A helical surface that mixes carboxylates, arginines, a histidine and bulky aromatic rings poses an awkward chemical problem. A binder has to satisfy charges of both signs while still finding enough greasy area to bury, and a side chain that suits one patch can sit badly a single helical turn away. The target here was a hemerythrin-like domain-containing protein from *Azospirillum*, possibly one domain of a longer chain. The binder was a nanobody, which reads such a surface mainly through its three variable loops, CDR1, CDR2 and CDR3.

Target sequence: MQAISQTGRLINEDHDRTAALLNRLETHLEQAEARGIPALDEEVRALVADLNTELESELTTHFDFEERVLFPLIADSGGHEMVQHLFNEHEVMRPIGRRLQRYCALALRDGFDEDSYGAFVHFGWDILDRLERHLQIEETAFLLAVEALMLNNPDLDAKIAAGYRAS

Starting nanobody: QVQLQESGGGLVQAGGSLRLSCAASGTIFENNPMGWYRQAPGKEREFVATIYLRGHPLYADSVKGRFTISRDNAKNTVYLQMNSLKPEDTAVYYCAVDDYASDDLYYWGQGTQVTVSS

The predicted pose of the binder on its target:
Amino acid sequence: MQAISQTGRLINEDHDRTAALLNRLETHLEQAEARGIPALDEEVRALVADLNTELESELTTHFDFEERVLFPLIADSGGHEMVQHLFNEHEVMRPIGRRLQRYCALALRDGFDEDSYGAFVHFGWDILDRLERHLQIEETAFLLAVEALMLNNPDLDAKIAAGYRAS
Amino acid sequence: QVQLQESGGGLVQAGGSLRLSCAASGTIFENNPMGWYRQAPGKEREFVATIYLRGHPLYADSVKGRFTISRDNAKNTVYLQMNSLKPEDTAVYYCAVDDYASDDLYYWGQGTQVTVSS
Repeated sequence: MQAISQTGRLINEDHDRTAALLNRLETHLEQAEARGIPALDEEVRALVADLNTELESELTTHFDFEERVLFPLIADSGGHEMVQHLFNEHEVMRPIGRRLQRYCALALRDGFDEDSYGAFVHFGWDILDRLERHLQIEETAFLLAVEALMLNNPDLDAKIAAGYRAS
Repeated sequence: QVQLQESGGGLVQAGGSLRLSCAASGTIFENNPMGWYRQAPGKEREFVATIYLRGHPLYADSVKGRFTISRDNAKNTVYLQMNSLKPEDTAVYYCAVDDYASDDLYYWGQGTQVTVSS
């Protein structure tokens, strides 16, 4: 959905950026069986570097902000079950995303070999499927709850949006 | 709770086919990739195939083109269709779900024996 609150728009922007990166990853992974182990040309290096950066941001900055700031607000508004589910998904995704991030960092340094590319493909598919499902929940039920709260509380919206940008 | 029950193993001549099934219970099946591994006597367990939540398969090189993994989420069941079987495919086949909290911990089935004779 397209949010109109300040906070909702920032969430939309982050999800759009993450979704675009996930589409690039999926395209790469779908071609991996035919391609074999890739050299780190400009395109592959850019993908791997963007994954390394975005996984760091997502697993630390974005998950932590949601858990510290947004989830308590939504829980207090009657969304306890939803935010508990989202929190549990964060806990599963953190170690998987960390493994993928480490293989991205190794590839940027040393390139891929058979073992490291196999791990990249495996953790790549796993995190892709999980994060895409996670974002779908966040763009639907979660964002609706955030939007309802922020549109009814414009001073809170401005405060939360400022904290979101600073995080 | 997670329970994994393999079936469909047996004795088959080289060139033949078998279809393995893995029935699962609990919610872990719905939310995790499912895999098949195999272990021949005196060898380490080796990866055979994984199917991810959106249905994309991944295969070991040794089985590509001969084996097909699929999942039926309504039945909580994963299948491994094995065609053009070779004596080298003889092994105990295990259905597996990875525990992402630890790389050393998997939910495993009991295994089903596949024996391919010359």

Residues are numbered sequentially along each chain, so the nanobody numbers do not follow a standard antibody scheme. Structures and outcomes alike were computed: whether each change strengthened or weakened binding is a prediction that no experiment has checked.

The first variant carried two replacements in the starting nanobody, p.Arg54Asn in CDR2 and p.Tyr100Gly in CDR3. The starting design had no dependable predicted pose, so what either old side chain touched was unknown. Together the replacements were expected to hurt binding, and the starting design remained the incumbent. The new pose was no more trustworthy. The pair gave up a positive charge and an aromatic ring, either of which may have mattered.

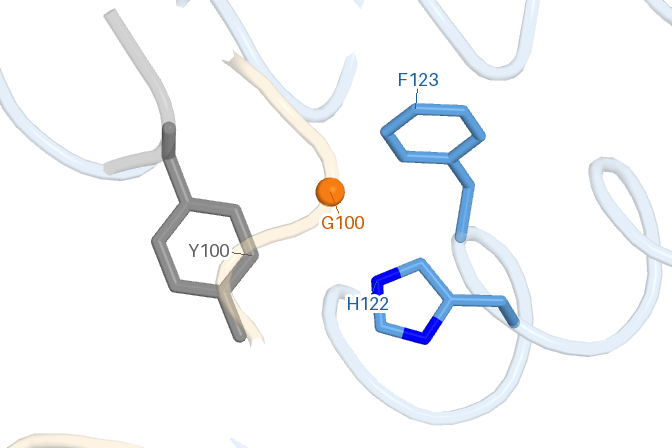
Close-up of p.Tyr100Gly, with the old binder laid onto the new pose: old side chain gray, new one orange, and target residues His122 and Phe123 blue. Throughout, dashed lines are the polar contacts of just the one model drawn; a bond that most other predictions lack is treated as absent in the text.

The second variant changed CDR2 alone, with p.Tyr52Val. Tyr52 of the binder likewise had no reliable contacts to describe. The replacement was expected to hurt, so the incumbent stood. Valine's contacts were equally uncertain, but it is smaller than tyrosine and has neither ring nor hydroxyl, a likely handicap on a surface with both aromatic and polar groups.

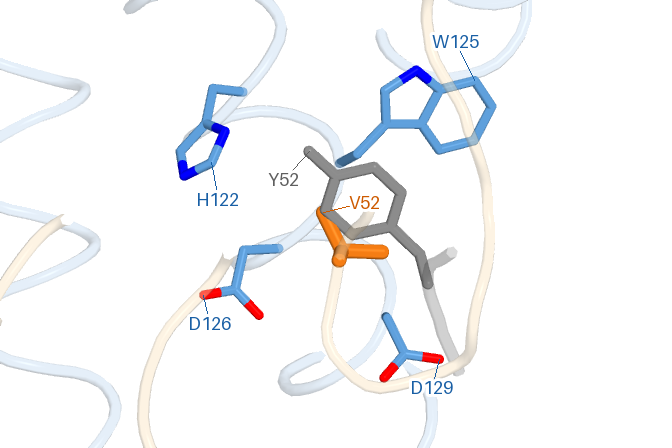
Close-up of p.Tyr52Val, with target residues His122, Trp125, Asp126 and Asp129.

Next, p.Arg54Asn was tried by itself on the starting design. The contacts of the binder's Arg54 were still unresolved. Alone, too, this replacement was expected to hurt, and it was not kept. The pose gave no contacts to explain why, though asparagine's lack of charge is a plausible reason near so many target acids. The result also shows that the first variant's poor showing need not be blamed on glycine at position 100.

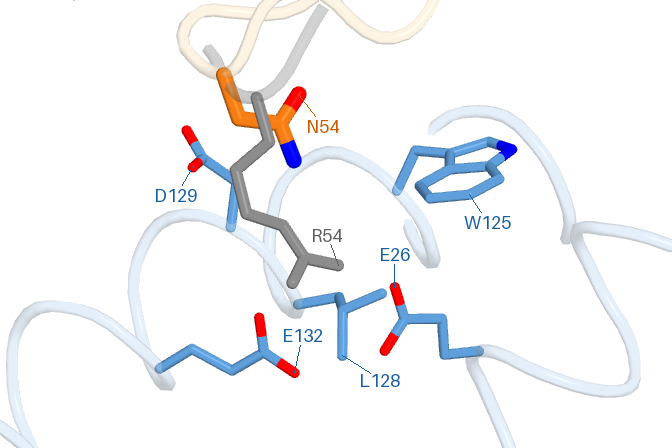
Close-up of p.Arg54Asn, with target residues Glu26, Trp125, Leu128, Asp129 and Glu132.

In CDR1, p.Asn31Tyr exchanged a small polar side chain for a large aromatic one. Asn31 had no reliably placed contacts in the incumbent. The variant was expected to hurt and was set aside. With tyrosine's position also unresolved, the contacts could not say why; the added bulk may simply have been hard to accommodate.

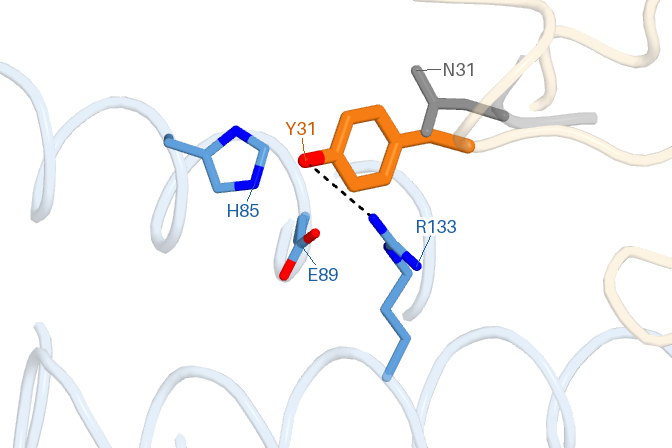
Close-up of p.Asn31Tyr, with target residues His85, Glu89 and Arg133.

Near the end of CDR2, p.Leu58Arg put a long, positively charged side chain in place of a greasy one. What Leu58 had touched was unknown. This replacement was expected to help greatly, and the variant became the incumbent. The binder's Arg58 now lay against the target's His122 in a confident contact. A positive charge probably suits this acid-rich surface better than leucine does, although no salt bridge was seen.

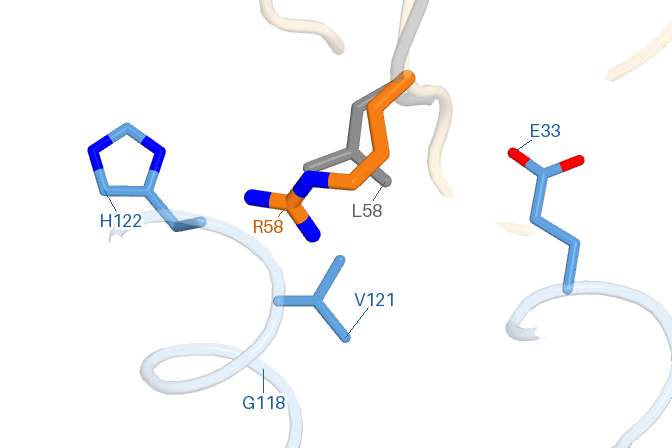
Close-up of p.Leu58Arg, with target residues Glu33, Gly118, Val121 and His122.

On that background, p.Glu30Ser in CDR1 and p.Tyr59Phe in CDR2 were introduced together. Glu30 had no lasting contact with the target, and Tyr59 only grazed the target's Glu33. The pair was expected to help, and both replacements were carried forward. Ser30 still touched nothing and Phe59 still only brushed Glu33, while the binder's Arg58 gained a contact with Val121. Removing an acid that faces an acidic target may have contributed, but the two effects cannot be separated.

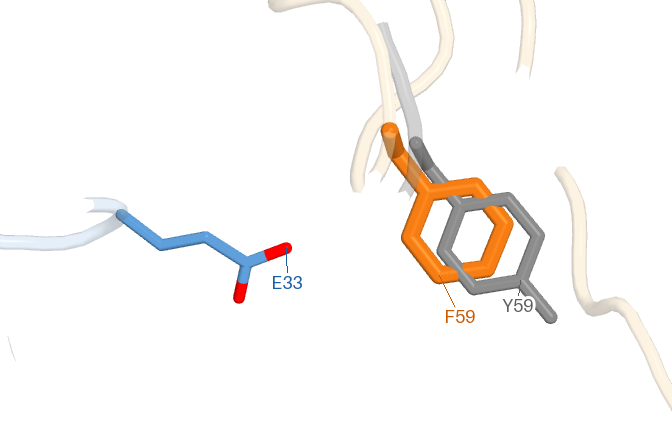
Close-up of p.Tyr59Phe, with target residue Glu33.

Position 52 came up again as p.Tyr52Leu. In the incumbent, Tyr52 hydrogen-bonded to the target's His122 and lay against both His122 and Trp125. The variant was expected to hurt badly, and the incumbent kept its tyrosine. The pose itself became unreliable, so no contacts could be assigned to Leu52. Leucine is greasy but has no hydroxyl and no aromatic ring, which probably accounts for the loss and agrees with the earlier valine result.

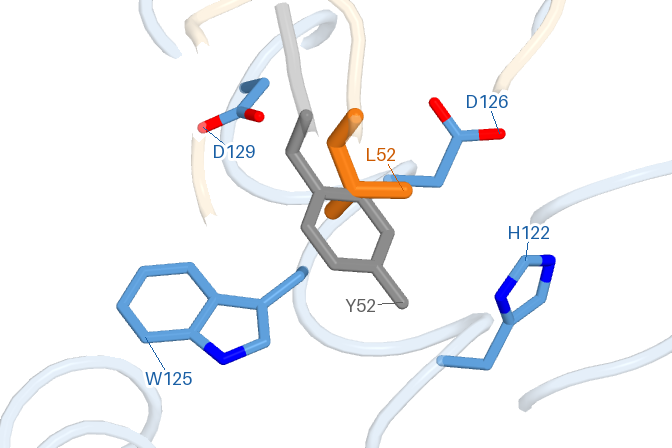
Close-up of p.Tyr52Leu, with target residues His122, Trp125, Asp126 and Asp129.

The next variant carried p.Phe29Val in CDR1, trading an aromatic side chain for a smaller greasy one. Phe29 had made no lasting contact with the target. The replacement was expected to help and joined the incumbent. Val29 did not touch the target either, but the neighboring Asn32 of the binder picked up a hydrogen bond to the target's Arg130. Any benefit was therefore probably indirect, perhaps through a small resettling of the loop.

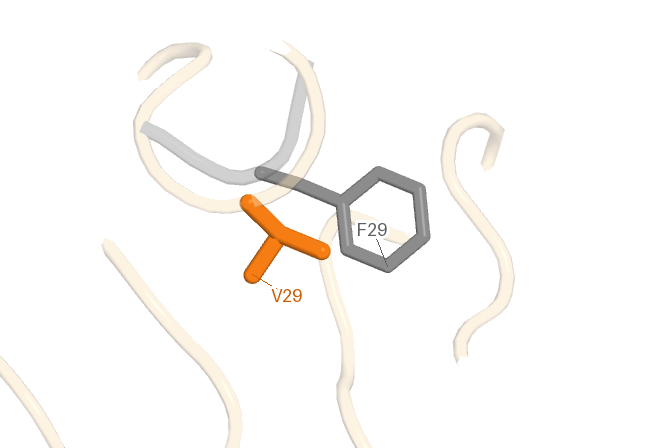
Close-up of p.Phe29Val, where no target residue is close enough to be drawn.

In CDR2, p.Leu53Val shortened a greasy side chain. Leu53 had sat against the target's Asp129 and Arg130, while its backbone hydrogen-bonded to Asp129. The variant was expected to hurt and was dropped. Val53 kept the backbone hydrogen bond and the contact with Asp129 but lost Arg130, probably because valine is too short to cover both.

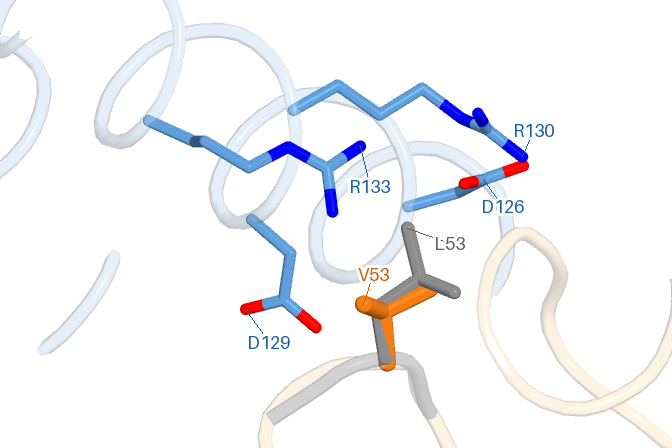
Close-up of p.Leu53Val, with target residues Asp126, Asp129, Arg130 and Arg133.

Position 58 was then altered by p.Arg58Thr. By this stage Arg58 of the binder rested against the target's Val121. The replacement was expected to hurt badly, and arginine stayed. The variant had no dependable pose, so Thr58 could not be credited with any contact. Threonine lacks both the charge and the length of arginine, and the loss of either may explain the result.

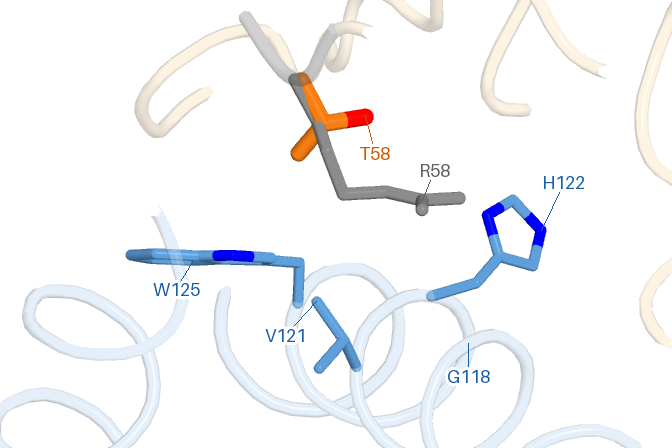
Close-up of p.Arg58Thr, with the variant laid onto the earlier design's pose and target residues Gly118, Val121, His122 and Trp125.

In CDR3, p.Asp99Asn removed a negative charge while hardly changing the side chain's size. Asp99 had contacted the target's Arg99 through a backbone hydrogen bond. The variant was expected to help and became the incumbent. Asn99 kept that backbone bond, while the binder's Tyr100 moved against Arg99 and gave up a hydrogen bond to Asp126. Less negative charge facing the target's acids is one possible reason, though an arginine so close by makes it a tentative one.

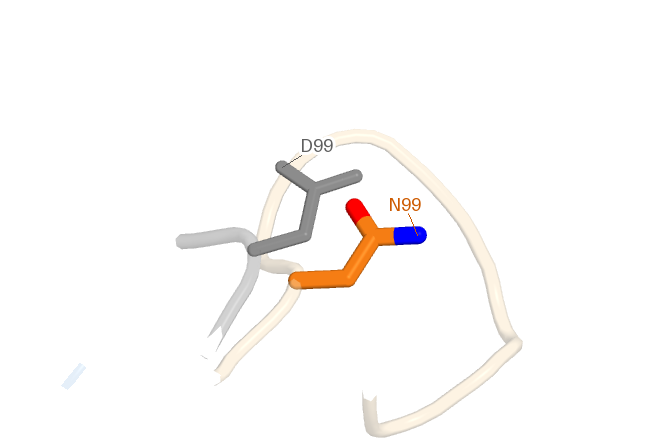
Close-up of p.Asp99Asn, where no target residue is close enough to be drawn.

Further along CDR3, p.Tyr106Phe removed a single hydroxyl. Tyr106 had made only marginal contact with the target's His122. The variant was expected to hurt badly, and the incumbent was unchanged. Phe106 grazed His122 just as its predecessor had, but the binder's Tyr100 no longer rested on Arg99 and Phe123. The hydroxyl may help hold the loop in shape, though the contacts do not show how.

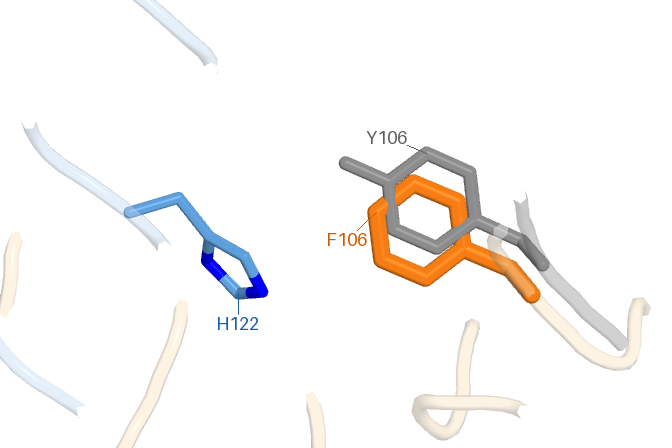
Close-up of p.Tyr106Phe, with target residue His122.

With the pose now defined, p.Arg54Asn was tested once more. Arg54 of the incumbent formed salt bridges with the target's Glu26, Asp129 and Glu132 and also lay against Asp129. The replacement was again expected to hurt, and arginine was retained. Asn54 held on to Asp129 through side-chain and backbone hydrogen bonds, but an uncharged residue cannot form salt bridges, which likely outweighed those gains.

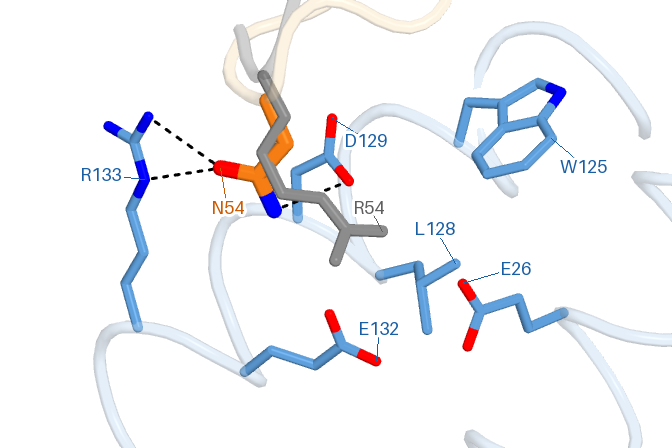
Close-up of p.Arg54Asn in the later incumbent, with target residues Glu26, Trp125, Leu128, Asp129, Glu132 and Arg133.

Another variant joined p.Arg58Ser in CDR2 to p.Asn99Gln in CDR3. Arg58 had rested on the target's Val121, and the backbone of Asn99 had hydrogen-bonded to the target's Arg99. The combination was expected to hurt badly and was rejected. Ser58 merely skimmed Glu33, Gln99 had only a glancing contact with Arg99, and Tyr100 came away from Arg99, while Arg54 gained contact with Glu132. Losing arginine's charge and reach at position 58 probably contributed, but glutamine's share is unknown.

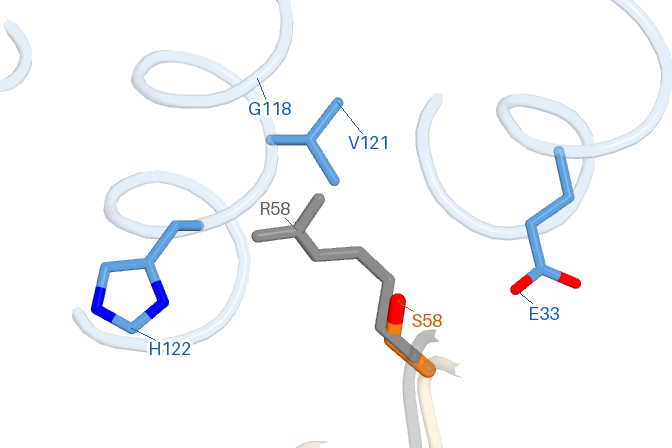
Close-up of p.Arg58Ser, with target residues Glu33, Gly118, Val121 and His122.

Still in CDR2, p.Pro57Ala replaced a rigid ring with a small, flexible residue. Pro57 had only a slight contact with the target's Glu33. The variant was expected to hurt badly, and the incumbent held. Ala57 lost that touch, yet other binder residues gained contacts: Tyr52 with Asp126, Leu53 with Arg133, and Tyr100 through a hydrogen bond to Asp126. The contacts alone therefore do not explain the result; a looser loop is a reasonable guess.

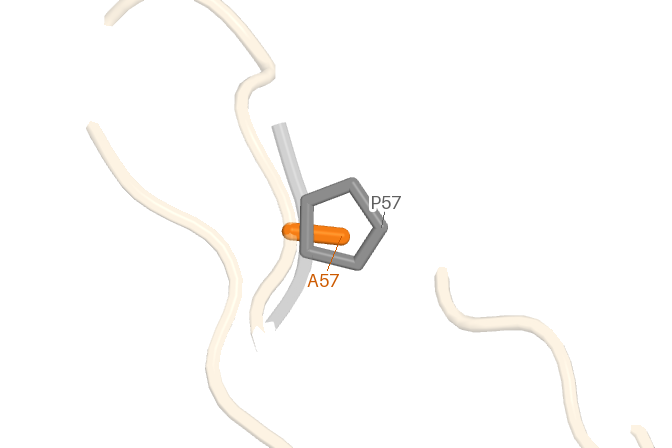
Close-up of p.Pro57Ala, where no target residue is close enough to be drawn.

Then p.Asn99Phe placed a large aromatic side chain in CDR3, where Asn99 had been giving the target's Arg99 a backbone hydrogen bond. It was expected to hurt badly, so asparagine remained. Phe99 made no lasting contact, and the salt bridge between the binder's Lys64 and the target's Glu33 disappeared. Asp98 also moved away from the like-charged Asp126, a relief that evidently did not compensate. Phenylalanine was probably too bulky for this spot.

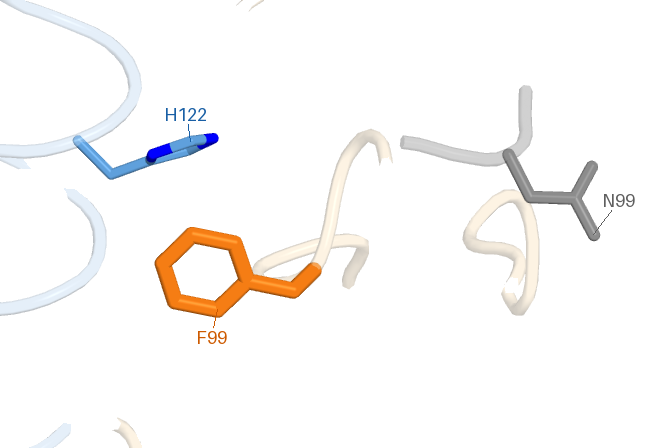
Close-up of p.Asn99Phe, with the old binder laid onto the new pose and target residue His122.

The overall best was thus the incumbent that p.Asp99Asn had produced, which also carried p.Phe29Val, p.Glu30Ser, p.Leu58Arg and p.Tyr59Phe. It was expected to bind far better than the starting design, and its predicted interface was confident.

Final nanobody: QVQLQESGGGLVQAGGSLRLSCAASGTIVSNNPMGWYRQAPGKEREFVATIYLRGHPRFADSVKGRFTISRDNAKNTVYLQMNSLKPEDTAVYYCAVDNYASDDLYYWGQGTQVTVSS

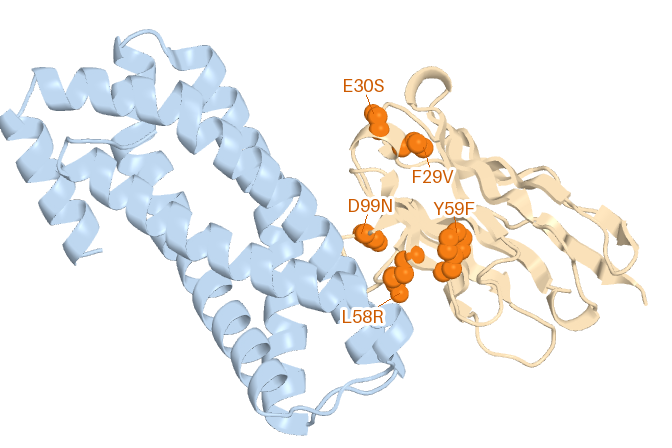
The whole final complex, with the target pale blue, the binder pale orange, and the side chains that differ from the start shown as orange spheres.

The predictions favored a binder that meets this target's acids with arginine and its aromatic patch with tyrosine. CDR2 carried much of the interface. Position 54 called for arginine, which bridged Glu26, Asp129 and Glu132; asparagine was disfavored each time. Position 58 also favored arginine: leucine and threonine did worse, as did serine, though only alongside a second change. Position 52 wanted tyrosine, whose ring and hydroxyl served Trp125 and His122, and neither valine nor leucine replaced it. Leucine at 53 was preferred to the shorter valine, and proline at 57 was worth keeping despite its slight contact.

In CDR3, position 99 favored asparagine over aspartate and phenylalanine, while glutamine was never tested alone. Tyr100 lay against Pro95, Ile96, Arg99 and Phe123, so an aromatic residue looks sensible there, although glycine was tried only in combination. The hydroxyl of Tyr106 should stay. Outside the loops, Lys64 paired with Glu33 and merits keeping. What the predictions advised against was trimming the arginines, swapping tyrosine for a plain greasy residue, or crowding position 99.